Substitutions in a minibinder against a lipocalin-like domain-containing protein

The target was a lipocalin-like domain-containing protein from Sphingobacteriaceae.

Target sequence: MKRLLLAFAIAGASLVTLNSCTKEYITNNFVPSQTMIYERVFGDWKRESSNRLYVELSVKELNAYYMDQGIVTLAMSQDGEKSYDAIPATIDGISYSFNYKLGIVRVYLEDPIMDNGVTINPPDKVFFKVSLTDADWVE

Starting binder sequence: MSEEDKKRLVRLIGRLIELKRILIERKIALEKAGGNDEYIKKRIKRVKERIRSITKVIIKILSQ

Co-folded model of the target and the binder:
């Protein structure tokens, strides 16, 4: 708690000087880590090919601050949140991975062989746990 | 059979062997759970669907 207040005070002091200074005086802002859960069902997935699908998570908390100063962590539950698998992973022979951009996390489901004749289908229901974590810049 | 078809078959057969191993492991886990774990049953179903899909492709290549 005290370190959060100190970080905001440092950021505030730096921002006050921005009217007369260049970008090089921009101070890192600190925002607490956040965790969100998203449910997705069979029909939510978009098919790119027989062996590749994706689903998008609308993560409004994934703002410019986290894009610049943080990282997205993802886990997936297929058993009603009794357990979570860290993603990326291969589970029962299916590859799960993700990327992210401002406000959006996209999760991919792929057959690792990427054979056009092989068909895969998404699970009936999954829960995605998204965590947004920030850190201080290191020179 | 072409060299390309041979390479594709090797990959598909290797994948099929891996999936059959996974299927055996999940069936054993289901037996240990008393045969009624719905999560394990769903995983088995999905692995079987993959095996079926790959098997169809292998048969198609071999019947050309």
């Amino acid at each position: 708690m005290k370190r959060l207040l100190l970080a905001f005070a440092i950021a505030g002091a730096s921002l006050v000087t921005l009217n007369s200074c260049t970008k090089e005086y921009i101070t890192n802002n600190f925002v607490p880590s956040q965790t969100m859960i998203y449910e997705r069902v069979f029909g939510d997935w978009k098919r790119e090919s027989s062996n590749r699908l994706y689903v998008e998570l609308s993560v409004k908390e994934l703002n410019a601050y986290y894009m610049d100063q943080g990282i997205v962590t993802l886990a997936m539950s297929q058993d009603g949140e009794k357990s979570y698998d860290a993603i990326p992973a291969t589970i029962d022979g299916i590859s799960y991975s993700f990327n992210y951009k401002l406000g959006i996390v996209r999760v991919y489901l792929e057959d690792p062989i990427m054979d056009n004749g092989v068909t895969i289908n998404p699970p009936d229901k999954v829960f995605f746990k998204v965590s947004l974590t920030d850190a201080d810049w290191v020179e | 059979m072409s060299e390309e078809d041979k390479k594709r078959l090797v990959r598909l057969i290797g994948r099929l062997i891996e999936l059959k191993r996974i299927l055996i492991e999940r069936k054993i886990a289901l037996e240990k759970a008393g045969g009624n774990d719905e999560y394990i049953k769903k995983r088995i179903k999905r692995v079987k669907e993959r095996i079926r899909s790959i098997t169809k492709v292998i048969i198609k290549i071999l019947s050309q």

All structures and outcomes described here were predicted by computation, and none was measured experimentally.

Step 1. As a variant of the starting design, V57H was a weaker predicted binder. In binder helix 2, valine had rested against target G117 and V118. Histidine retained G117 and hydrogen-bonded to target D115 but lost V118, suggesting that the polar contact did not make up for the nonpolar packing.

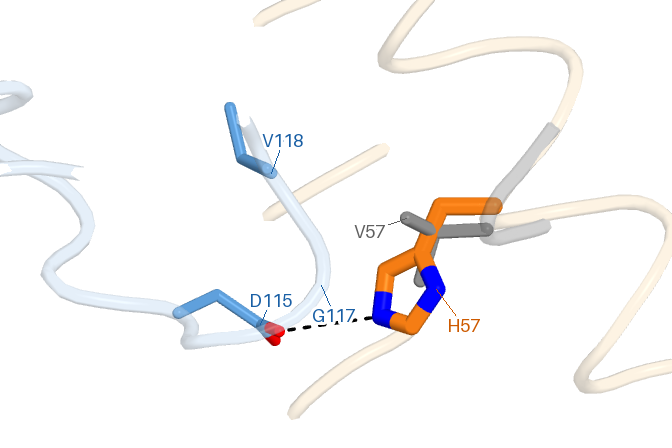
V57H with target D115, G117 and V118, showing the old side chain in gray, the new one in orange and target residues in blue. In every panel, a dashed line is a polar contact in that particular model; the text follows the consensus of the predictions, so the two can differ.

Step 2. In mutant R8H, predicted binding was diminished relative to the starting design. The salt bridge from this helix 1 arginine to target D115 became a hydrogen bond, and binder L12 lost contact with D115. A mostly neutral histidine probably suited the carboxylate less well, and a new salt bridge between binder K42 and target D124 did not compensate.

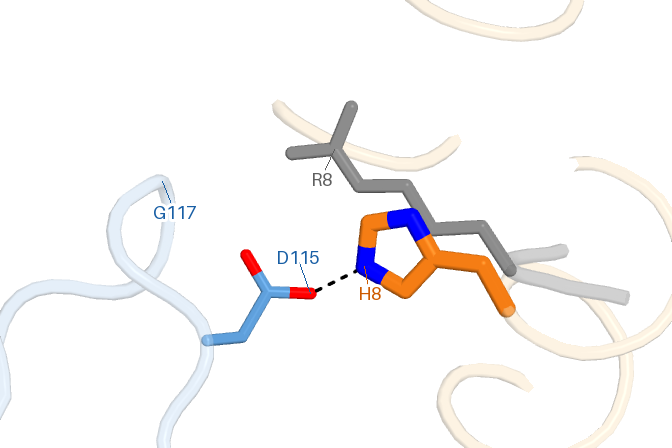
R8H beside target D115 and G117.

Step 3. The computed consequence of R26V for complex formation was a gain, and the substitution was carried forward. Arginine in helix 1 had formed a salt bridge with target D92, which valine scarcely reached. Binder V47 also lost contact with D92. These losses did not explain the improvement, although removing a charge may have eased crowding with binder R43 around the same aspartate.

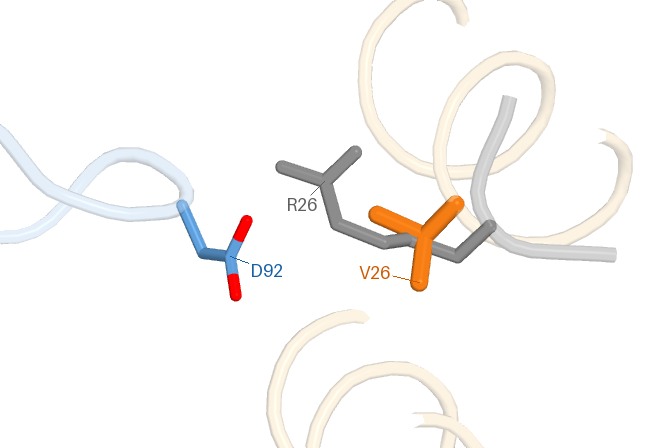
R26V beside target D92.

Step 4. K45R produced essentially unaltered predicted binding and was not retained. Neither lysine nor arginine at this helix 2 position made a persistent contact with the target, and the exchange conserved the positive charge.

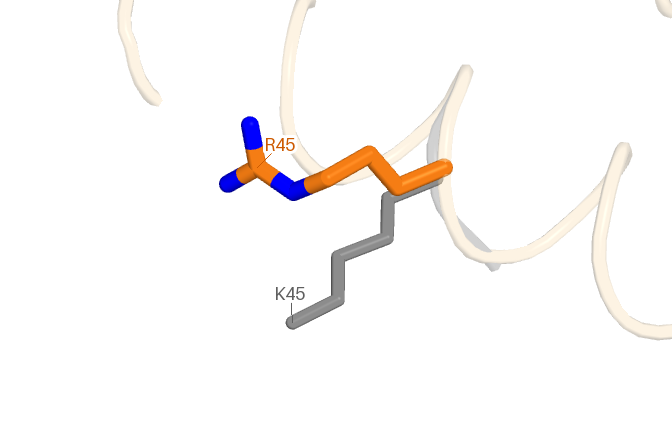
K45R, with no target residue near enough to be drawn.

Step 5. R50L was expected to come out far behind the best design so far. Arginine in helix 2 had lain against target I120. Leucine contacted both I120 and target I94, but the binder shifted its pose, and its R46 lost a hydrogen bond to the target N121 backbone. A purely nonpolar side chain at position 50 may have favored a poorer placement of the helix.

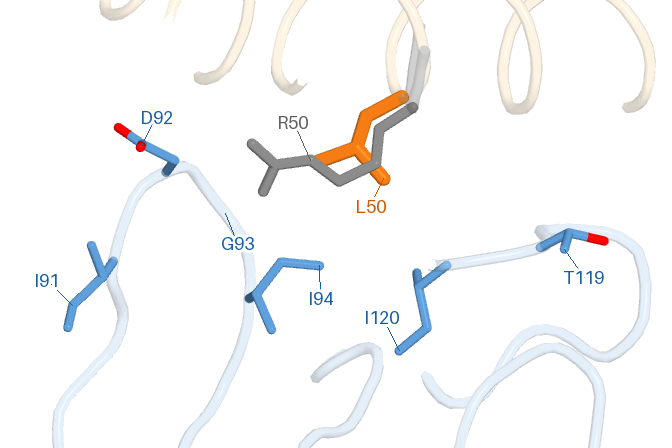
R50L among target D92, G93, I94, T119 and I120.

Step 6. With E49S applied, modelled binding was maintained, and the best design so far was left unchanged. Glutamate in helix 2 had only grazed target N121, and serine made no lasting contact, so there was apparently little to lose.

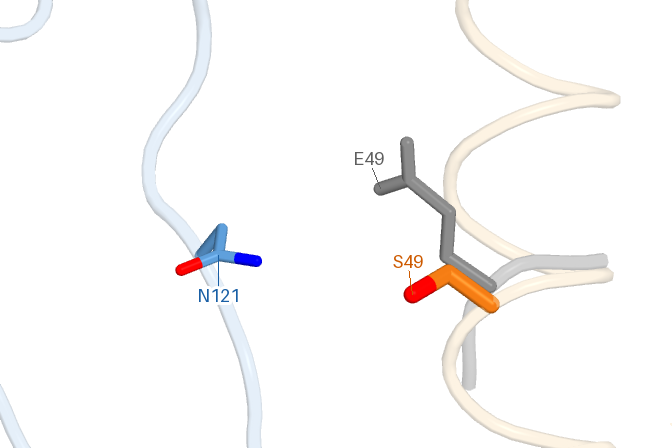
E49S near target N121.

Step 7. As a variant of the best design so far, I54V was a stronger predicted binder, and it was kept alongside R26V. Both side chains packed against target V118 from helix 2. Binder R46 regained a hydrogen bond to the target P122 backbone, while binder R15 and R50 lost packing with target G93 and I120, respectively. The smaller residue may have let the helix settle better, though the contacts gave no clear cause.

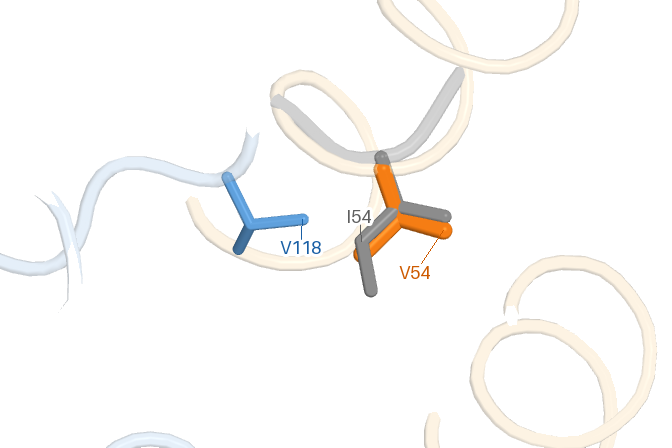
I54V beside target V118.

Step 8. In mutant V26R, computed binding was diminished, so valine stayed. This reversal restored the salt bridge to target D92, along with the packing of binder V47 on that residue and other contacts nearby. The result agreed with step 3 and illustrated that additional contacts need not improve a design.

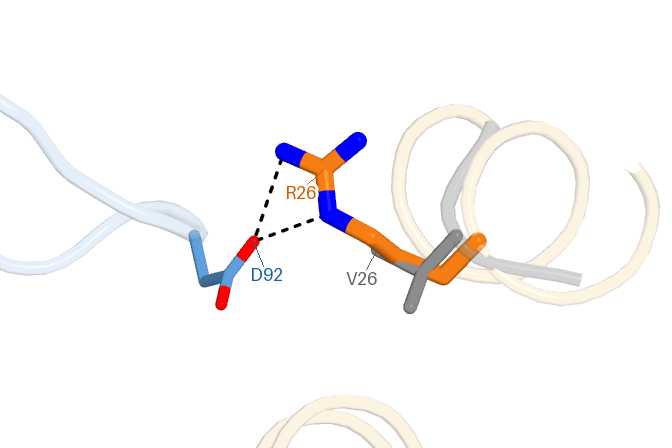
V26R beside target D92.

Step 9. The predicted consequence of R43K was a loss in binding. Lysine preserved the salt bridge from helix 2 to target D92 and also packed against it, so no missing contact accounted for the result. Arginine's broader guanidinium group may have offered the carboxylate better hydrogen-bond geometry.

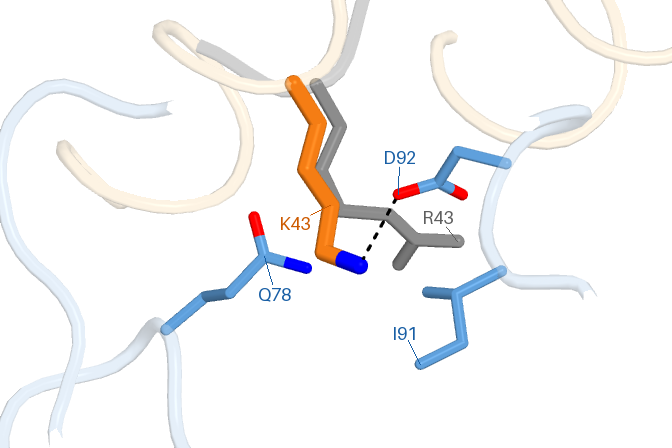
R43K with target Q78, I91 and D92.

Step 10. What R43M produced was far weaker predicted binding. Methionine gave up the salt bridge and only brushed target Q78 and D92, while binder V57 lost contact with target V118. New interactions from binder K42 and R46 did not rescue the design. A long side chain with neither charge nor hydrogen-bond donors appeared to be a poor partner for D92.

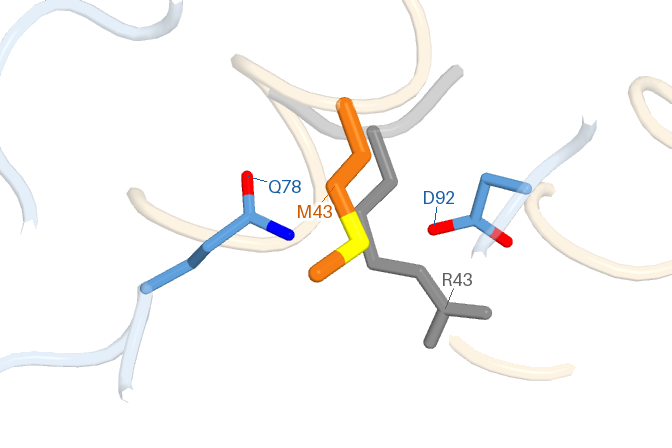
R43M with target Q78 and D92.

Step 11. L12F was expected to fall behind the best design so far. Leucine in helix 1 had packed against target I113 and D115. Phenylalanine kept these contacts and extended to target V118, but binder V54 and V57 both lost their hold on that residue. The larger ring probably displaced helix 2 from its packing site.

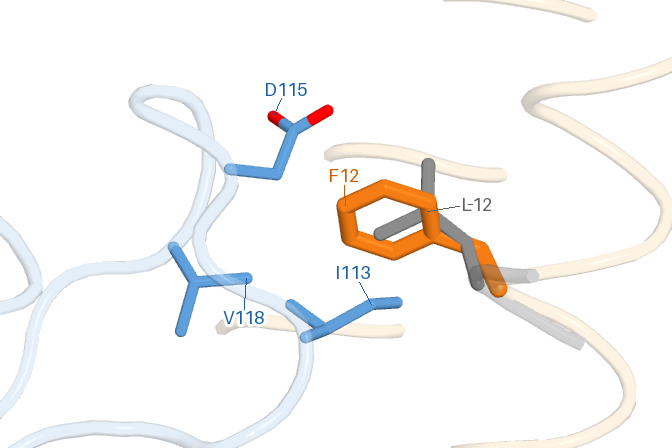
L12F with target I113, D115 and V118.

Step 12. With Y39D applied, predicted binding was about the same, and tyrosine was retained. This helix 2 residue had contacted target Q78 and D79, whereas aspartate touched only D79. Binder R46 traded hydrogen bonds to the target N121 and P122 backbone for bonding to Q78. Placing an acid beside D79 carried no evident net cost.

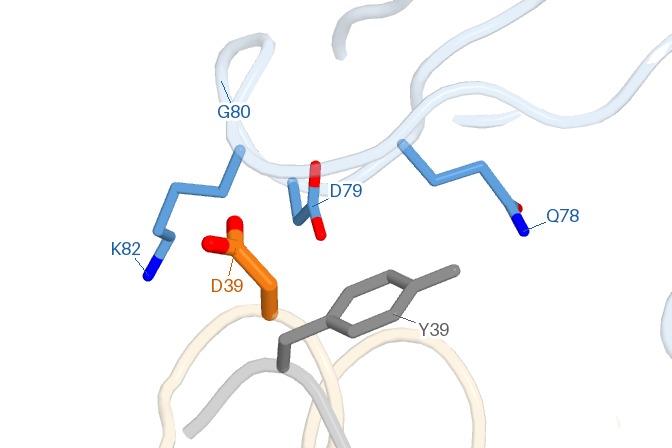
Y39D with target Q78, D79, G80 and K82.

Step 13. As a variant of the best design so far, R43Q was a weaker modelled binder. Glutamine replaced the salt bridge to target D92 with a neutral hydrogen bond. The loss was smaller than with methionine, suggesting that a polar contact recovered part of arginine's contribution.

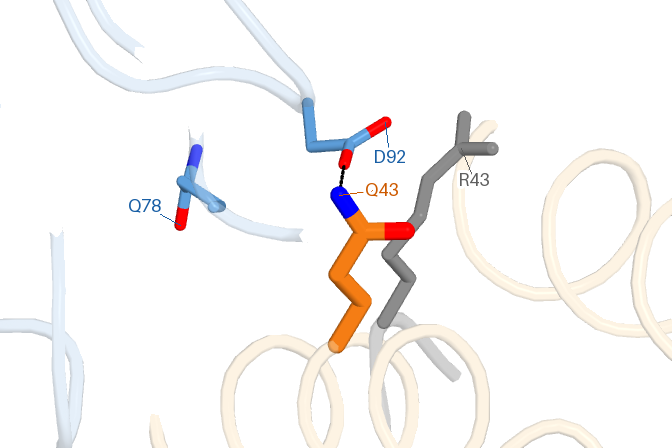
R43Q with target Q78 and D92.

Step 14. In mutant Y39V, predicted binding was preserved, and the substitution was not adopted. Like aspartate, valine kept the contact with target D79 and lost that with target Q78. The tolerance of such different residues implied that the aromatic ring was dispensable.

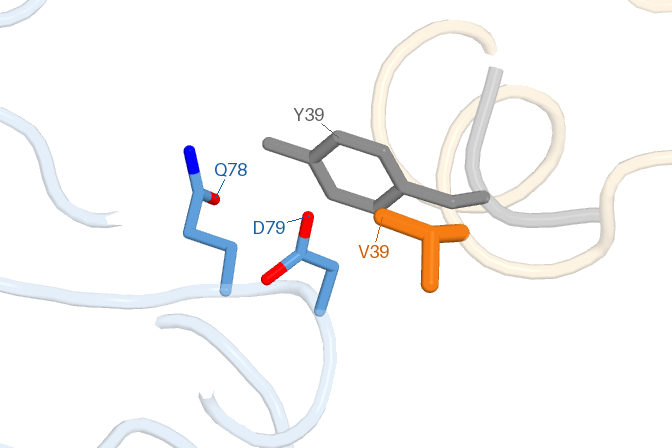
Y39V with target Q78 and D79.

Step 15. For complex formation, R15L meant a computed loss. From helix 1, arginine had formed a salt bridge with target D111, hydrogen-bonded to the target G93 backbone and lain against target P112 and I113. Leucine retained only the P112 contact. Although binder R50 took up a salt bridge with D111, this apparently could not replace the combined reach and polarity of R15.

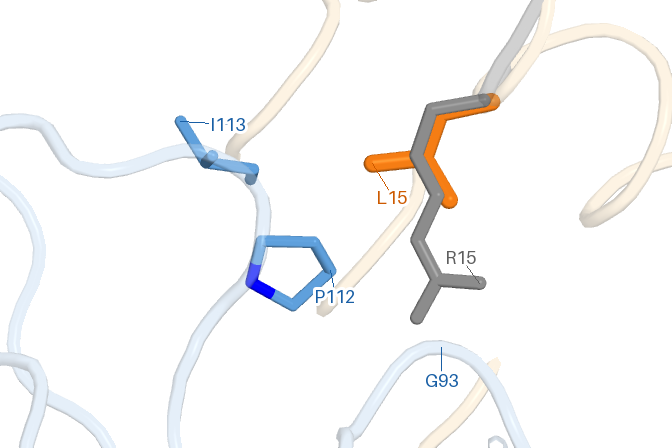
R15L with target G93, P112 and I113, the previous binder superimposed on the new pose.

Step 16. R50H produced tighter predicted binding and was carried forward with R26V+I54V. At this stage, arginine had hydrogen-bonded to the target D92 backbone and touched target I94. Histidine instead hydrogen-bonded to target D111 and packed against both D111 and target I120. Its compact ring plausibly fitted better than arginine while supplying a polar interaction unavailable to leucine.

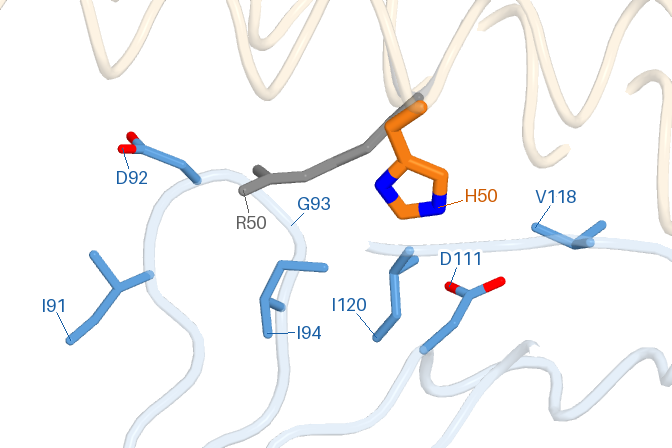
R50H among target D92, G93, I94, D111 and I120.

Step 17. R46W was expected to trail the best design so far. Arginine in helix 2 had hydrogen-bonded to Y96 in a target strand and to the target N121 backbone, while lying along target P122 and P123. Of these, tryptophan kept only P123. The rigid indole seemed unable to reproduce arginine's flexible reach to the separate acceptors.

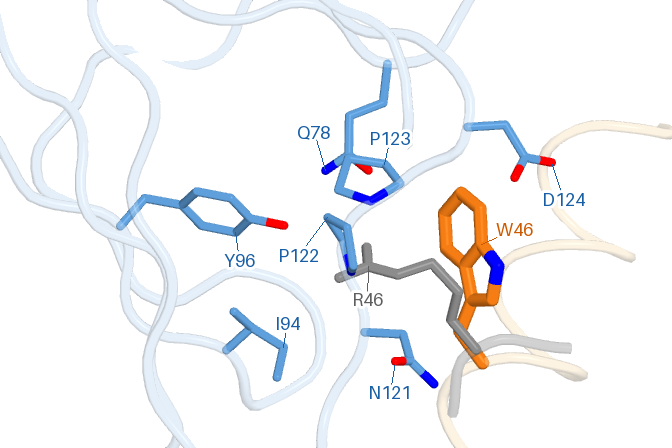
R46W among target Y96, N121, P122 and P123.

Step 18. With I22V applied, modelled binding was maintained, and isoleucine was kept. Either side chain packed against target D92 from helix 1, and binder R43 gained a contact with target Q78 in the variant. The extra carbon of isoleucine appeared to matter little.

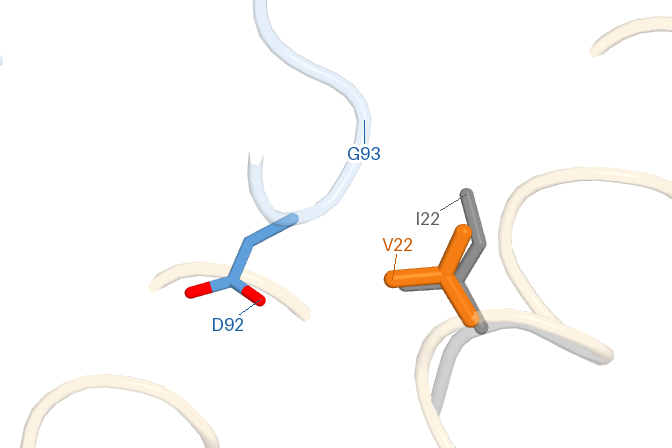
I22V with target D92 and G93.

The best design overall was R26V+R50H+I54V. It was predicted to bind far better than the starting design, and its interface was modelled with confidence.

Final binder sequence: MSEEDKKRLVRLIGRLIELKRILIEVKIALEKAGGNDEYIKKRIKRVKEHIRSVTKVIIKILSQ

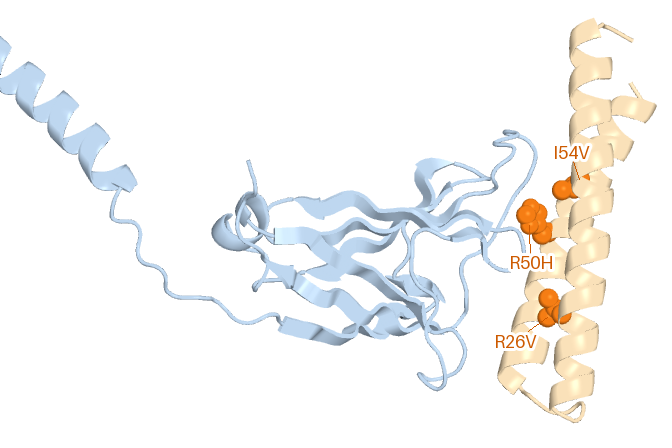
The final complex, with the target in pale blue, the binder in pale orange and the side chains of R26V+R50H+I54V as orange spheres.

Taken together, the predictions favored a binder that met the target's acidic loops with well-placed arginines: R8 at target D115, R15 at target D111 and the G93 backbone, and R43 at target D92. Binder R46 added hydrogen bonds to target Y96 and the N121 backbone. Every replacement tried at these positions lowered predicted binding, even lysine at 43. Arginine was not preferred everywhere, however. Valine did better at binder position 26, and position 50 favored histidine, which combined a hydrogen bond to target D111 with packing on target I120.

Along the target loop from I113 to V118, the predictions favored modest aliphatic side chains, namely binder L12, V54 and V57. Binder positions 22, 39, 45 and 49 tolerated the substitutions tried. The changes to avoid were bulky aromatics at 12 or 46, histidine at 8 or 57, leucine at 15 and, above all, the nonpolar replacements methionine at 43 and leucine at 50.